Biochemist: A lone tyrosine sits among acidic side chains at this site on a bacterial DUF2283 domain-containing protein. The target sequence is: MKITYDSQADALYIGLRDTQAHDNVDIEEGVSADLDTAGHVIGFEILDASKRLTPAELHSLHVENLTILPGDEAARVP

The starting design, a helical minibinder of 78 residues, is: SKERLLSYLEQLLAAAKAKDRKEMLIRFAELKKFAEESDDAAEYRDVILNQMKGVEENGLGIVDVKKMARRMIVLVKN

Computed backbone of the complex, before any changes:
Amino acid sequence: MKITYDSQADALYIGLRDTQAHDNVDIEEGVSADLDTAGHVIGFEILDASKRLTPAELHSLHVENLTILPGDEAARVP
Amino acid sequence: SKERLLSYLEQLLAAAKAKDRKEMLIRFAELKKFAEESDDAAEYRDVILNQMKGVEENGLGIVDVKKMARRMIVLVKN
């Protein structure tokens, strides 16, 4: 998962998959989702990011309850 | 003026949302010429031309053009 911020466009991107988007759909004003060819969400774009988040929030990431399985990570993907 | 820039951006966005590649390419070229030449675009010239260059380098895909136009409209309105 990759999170990027474009300061020129004030756009935040949350990439779930590193693949090229086939389509993009609006969720709400300034929030959209990139879709692959099968229609699965591969990322989110959030516009006006500095108006939605403070600078501290833009520069912080809090991750909770991640499960890291020893051994066989390939068994997670069908 | 800012309104003229927004008009070019809105027309480009509409063509991309309609998935009309022929119209999109026409509107993309018109926006590029306006951004390069008009004093009305001067405040946003660098960011618009940089965004357009990135979309061109990725092959002028309809999804990329839609997202770029949306980002620029939001930036210019704010």

Structural biologist: All the structures and binding effects here are computed estimates, untested by experiment.

Biochemist: Binder V63, in helix 4, rests against target D23. What consequence does V63Q have for binding?

Structural biologist: Binding is predicted to weaken, and the binder cannot be placed reliably. Perhaps the longer glutamine lacks room. The starting design remains the parent sequence.

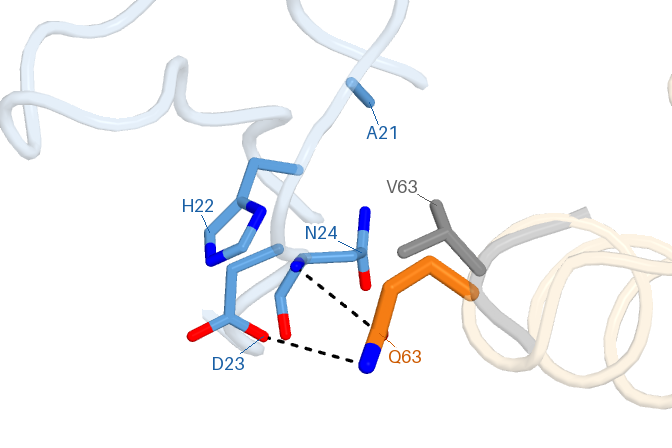
V63Q near target A21, H22, D23 and N24, with the old side chain gray, the new one orange and target residues blue. These views use one predicted model apiece and draw its polar contacts as dashes; the text counts only contacts that most of the models share.

Biochemist: In the same helix, K67 touches target N24 and forms a salt bridge with D34, while V74 meets target L47 and D48. Does K67M with V74A reduce affinity?

Structural biologist: Yes, predicted affinity falls, and the docking is uncertain. Losing either the charge or the hydrophobic bulk could be responsible.

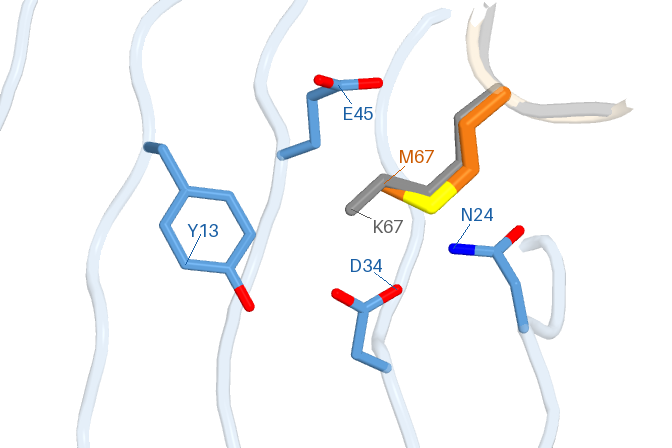
K67M beside target Y13, N24, D34 and E45.

Biochemist: Does K67Y alone, replacing that partner of target D34, bind more tightly than the parent sequence?

Structural biologist: No, modeled binding is far weaker, again without a dependable placement. A neutral ring probably cannot stand in for a flexible, positive lysine beside a carboxylate.

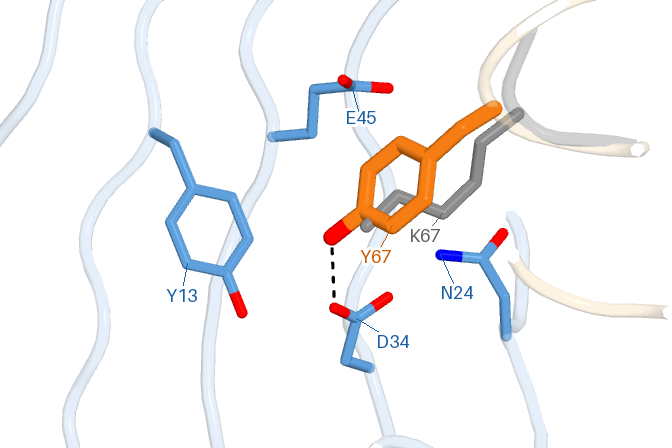
K67Y beside target Y13, N24, D34 and E45.

Biochemist: F28 in helix 2 has no lasting target contact, and Q51 in helix 3 hydrogen-bonds to target D6. Is F28Y with Q51R an upgrade or a downgrade?

Structural biologist: A predicted upgrade, and both changes enter the parent sequence. R51 forms a salt bridge with target D6 and a hydrogen bond to Q8, while binder K66 gains a bridge to target D26. Y28 makes no steady contact, so arginine is the likelier contributor, though this variant cannot separate them.

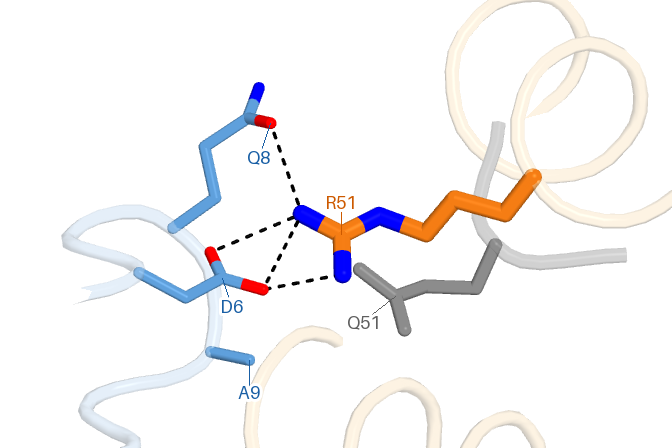
Q51R with target D6, Q8 and A9.

Biochemist: R51 now holds target D6 and Q8. R70, in helix 4, bridges target D26 and E45, hydrogen-bonds to N24 and S32, and touches L47. What do R51N and R70T do together?

Structural biologist: Computed binding becomes much weaker. N51 loses hold of the target, T70 keeps only L47, and binder R71 loses its own bridge to target D6. Removing two positive charges from an acidic interface is plausibly costly, but their shares are unclear.

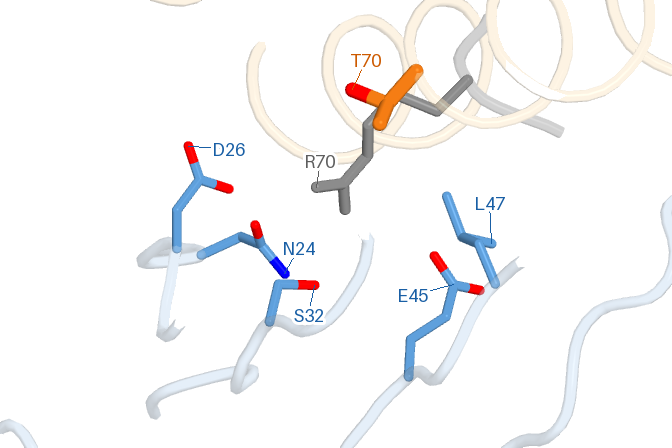
R70T among target N24, D26, S32, E45 and L47.

Biochemist: Does R51L by itself, replacing the link to target D6 and Q8, reduce affinity?

Structural biologist: Yes, sharply, in the prediction. Leucine finds no stable contact, and binder R71 again lets go of target D6. That suggests R51 both binds directly and helps seat helix 4.

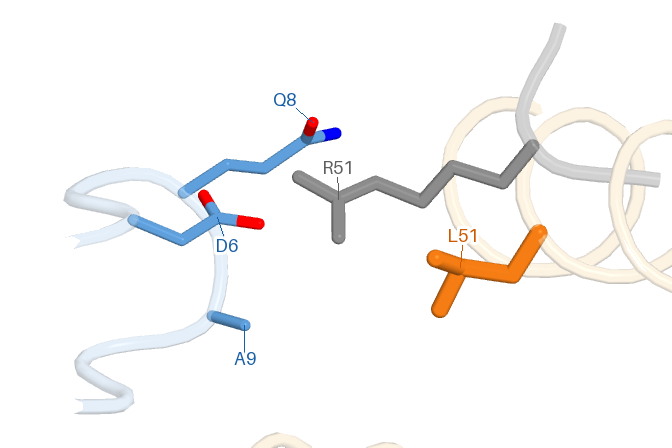
R51L with target D6, Q8 and A9.

Biochemist: L13 in helix 1 has no steady target contact, and L75 in helix 4 leans on target Q8. Does L13Y with L75I bind more tightly?

Structural biologist: Yes, it is predicted to, and both changes are kept. I75 covers target A9 as well as Q8, and the binder's new tyrosine grazes target D26. Binder K17 gains a bridge to D26 as R70 trades that partner for target E29. Isoleucine's branching may fit the target loop better, but neither change is tested alone.

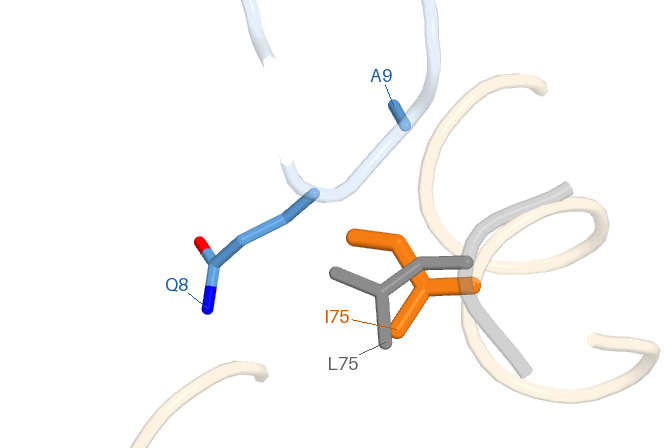
L75I against target Q8 and A9.

Biochemist: V47 in helix 3 brushes target Q8, near the link from R51 to target D6 and Q8. Is V47F with R51K an upgrade or a downgrade?

Structural biologist: A large predicted downgrade. F47 has no lasting contact, and K51 only skims target D6 and Q8. Charge alone may be insufficient without arginine's reach and broad hydrogen-bonding tip, although the phenylalanine could also interfere.

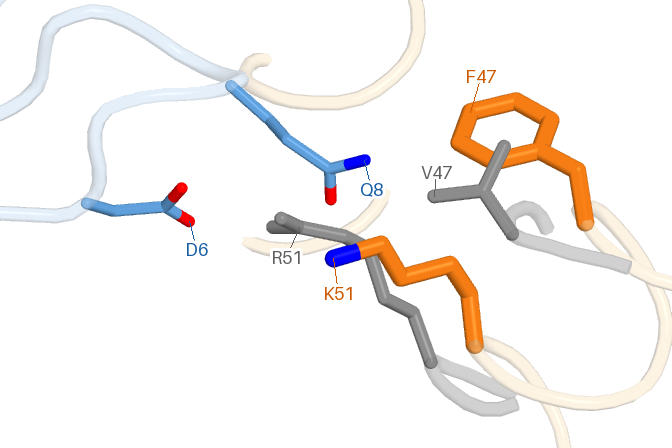
R51K and V47F near target D6 and Q8.

Biochemist: R71 in helix 4 bridges target D6 and E45 and lies over A9 and A11. What follows from R71I?

Structural biologist: Modeled binding weakens greatly. Isoleucine retains only target A9. This position seems to need both a long stem to cover the alanines and a positive tip for the acids.

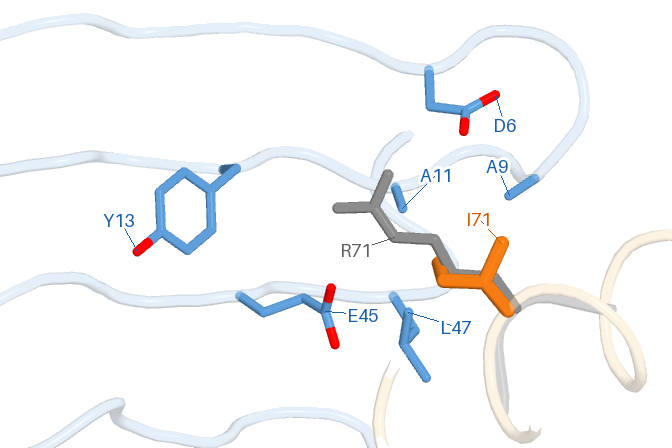
R71I among target D6, A9, A11, Y13, E45 and L47.

Biochemist: R51 engages target D6 and Q8, and I75 covers Q8 and A9. Does R51L with I75M reduce affinity?

Structural biologist: Yes, predicted affinity drops steeply. L51 touches target A9 but makes no salt bridge, and M75 hardly reaches Q8. R51L is already damaging alone, so methionine's effect is uncertain beyond offering no rescue.

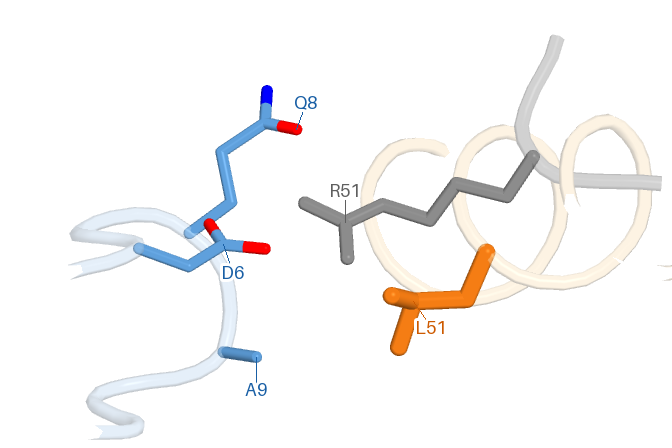
R51L beside target D6, Q8 and A9.

Biochemist: K17 in helix 1 and K66 in helix 4 both bridge target D26, and K66 also hydrogen-bonds to target N24, including its backbone. Does K17E with K66A bind more tightly?

Structural biologist: No, binding is expected to be weaker. Neither replacement keeps a steady target contact. Taking both lysines from target D26 probably explains it, though their contributions are not separated.

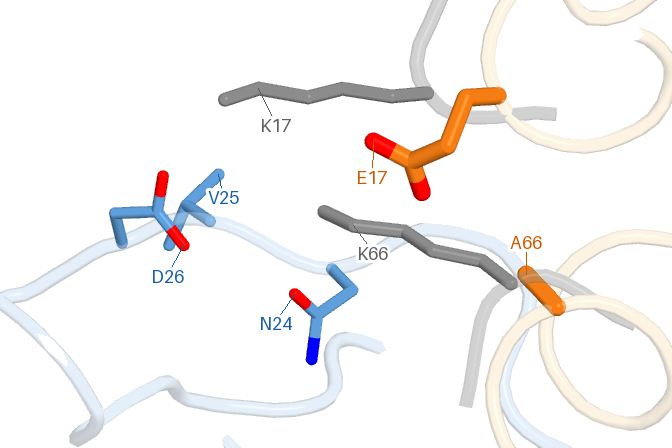
K66A and K17E near target N24, V25 and D26.

Biochemist: V63 now lies against target A21, D23 and N24. Is V63G an upgrade or a downgrade?

Structural biologist: An upgrade by prediction, and it joins the parent sequence. G63 and binder D64 form backbone-to-backbone hydrogen bonds with target A21, and binder K19 reaches target D23. Removing the side chain apparently lets the main chains approach, which also fits the loss with the larger glutamine.

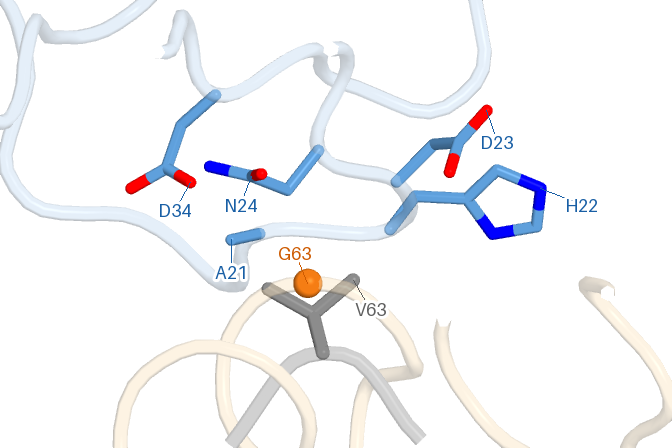
V63G near target A21, H22, D23, N24 and D34.

Biochemist: In this parent sequence, R51 still engages target D6 and Q8. What effect does R51F have?

Structural biologist: Predicted binding becomes far weaker. The ring only grazes target D6. Bulk seems no substitute for charge and hydrogen bonding.

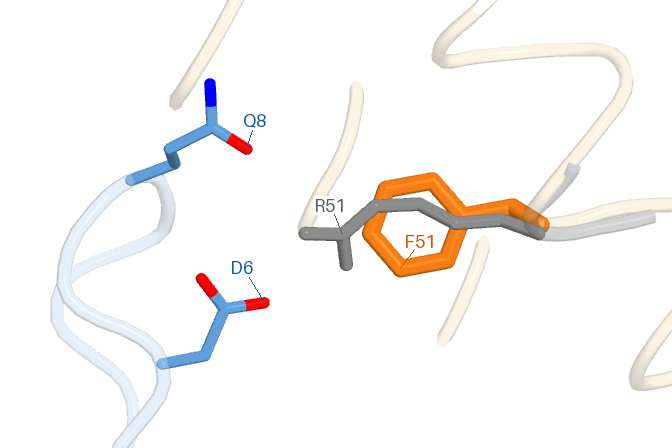
R51F beside target D6 and Q8.

Biochemist: K66 holds target N24 and D26, while R71 spans target D6, A9, A11 and E45. Does K66E with R71Q reduce affinity?

Structural biologist: Yes, heavily, in the model. E66 still touches target N24 but puts a negative charge near D23. Q71 keeps target A9 and hydrogen-bonds to E45, without any salt bridge. Repulsion and lost charge pairing could both contribute.

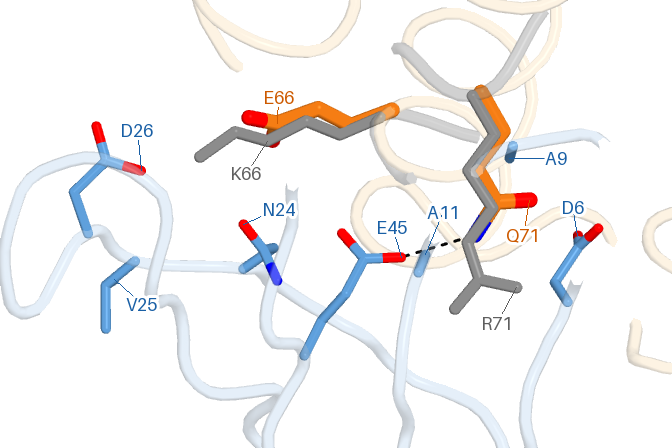
R71Q and K66E with target D6, A9, A11, N24, V25, D26 and E45.

Biochemist: I62 in helix 4 lightly contacts target A21, H22 and D23. Does I62N bind more tightly when paired with R51Q, which replaces the arginine at target D6 and Q8?

Structural biologist: No, computed binding is much weaker. Q51 hydrogen-bonds to target D6, N62 has no stable contact, and the binder shifts, losing the main-chain pairing with target A21. This fits a preference for R51, but I62N may share the blame.

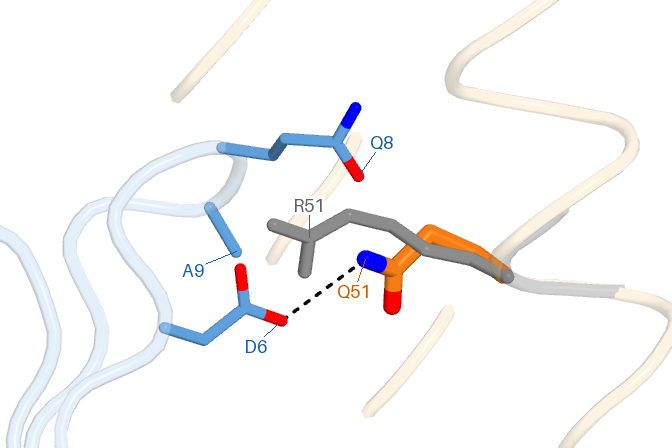
R51Q near target D6, Q8 and A9, with the old binder laid onto the new pose.

Biochemist: K53 in helix 3 has no persistent target contact. Is K53Q an upgrade or a downgrade?

Structural biologist: Neither; the prediction is a sideways move, and the parent sequence stays. Glutamine makes no steady contact either, so positive charge seems to matter mainly where it meets the target.

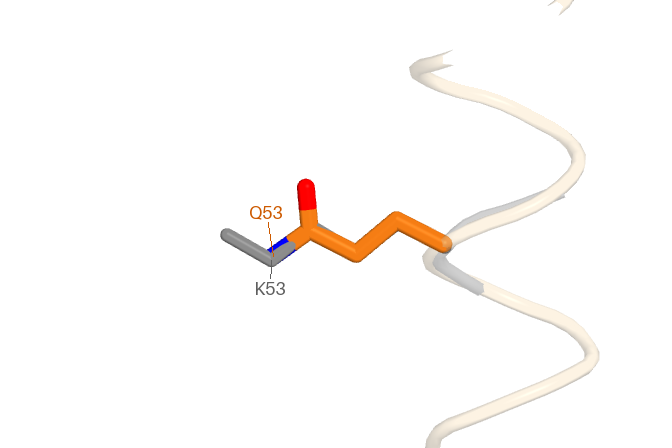
K53Q, with no target residue close enough to be drawn.

Biochemist: K67 bridges target D34 and touches target Y13 and E45, while R71 bridges target D6 and E45. What comes of K67L with R71P?

Structural biologist: Binding is predicted to be far weaker, with no trustworthy arrangement of the complex. Both positive charges disappear, and proline may also distort helix 4.

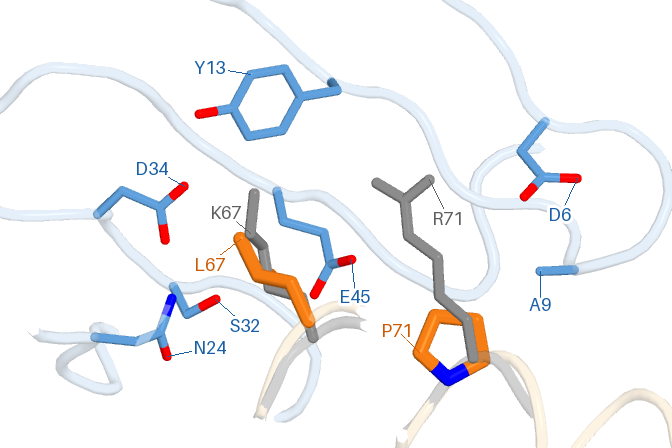
R71P and K67L near target D6, A9, Y13, N24, S32, D34 and E45.

Biochemist: Which design comes out best overall?

Structural biologist: The one carrying L13Y, F28Y, Q51R, V63G and L75I. Its predicted binding is far better than the starting design's, and its interface is modeled with confidence. Its sequence is: SKERLLSYLEQLYAAAKAKDRKEMLIRYAELKKFAEESDDAAEYRDVILNRMKGVEENGLGIGDVKKMARRMIVIVKN

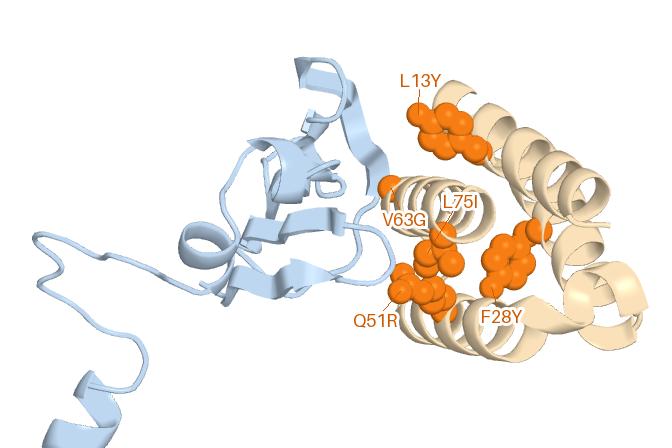
The final complex, with the target pale blue, the binder pale orange and side chains that differ from the start as orange spheres.

Biochemist: So what does this target want from a binder?

Structural biologist: The predictions favor long, positive side chains aimed at its acids: R51 for target D6 and Q8, R71 for target D6 and E45, and K67 for target D34. Binder K17 and K66 around target D26 also look useful, on evidence from paired changes. Glycine is favored at binder position 63, letting the backbone pair with target A21. Binder V74 and I75 supply hydrophobic cover for target A9, and R70 for target L47, though none is tested alone.

The predictions argue against neutral replacements at binder positions 51, 67 and 71, and against a large side chain at 63. More tentatively, avoid lysine at 51, negative charge near target D23 and D26, and proline within helix 4.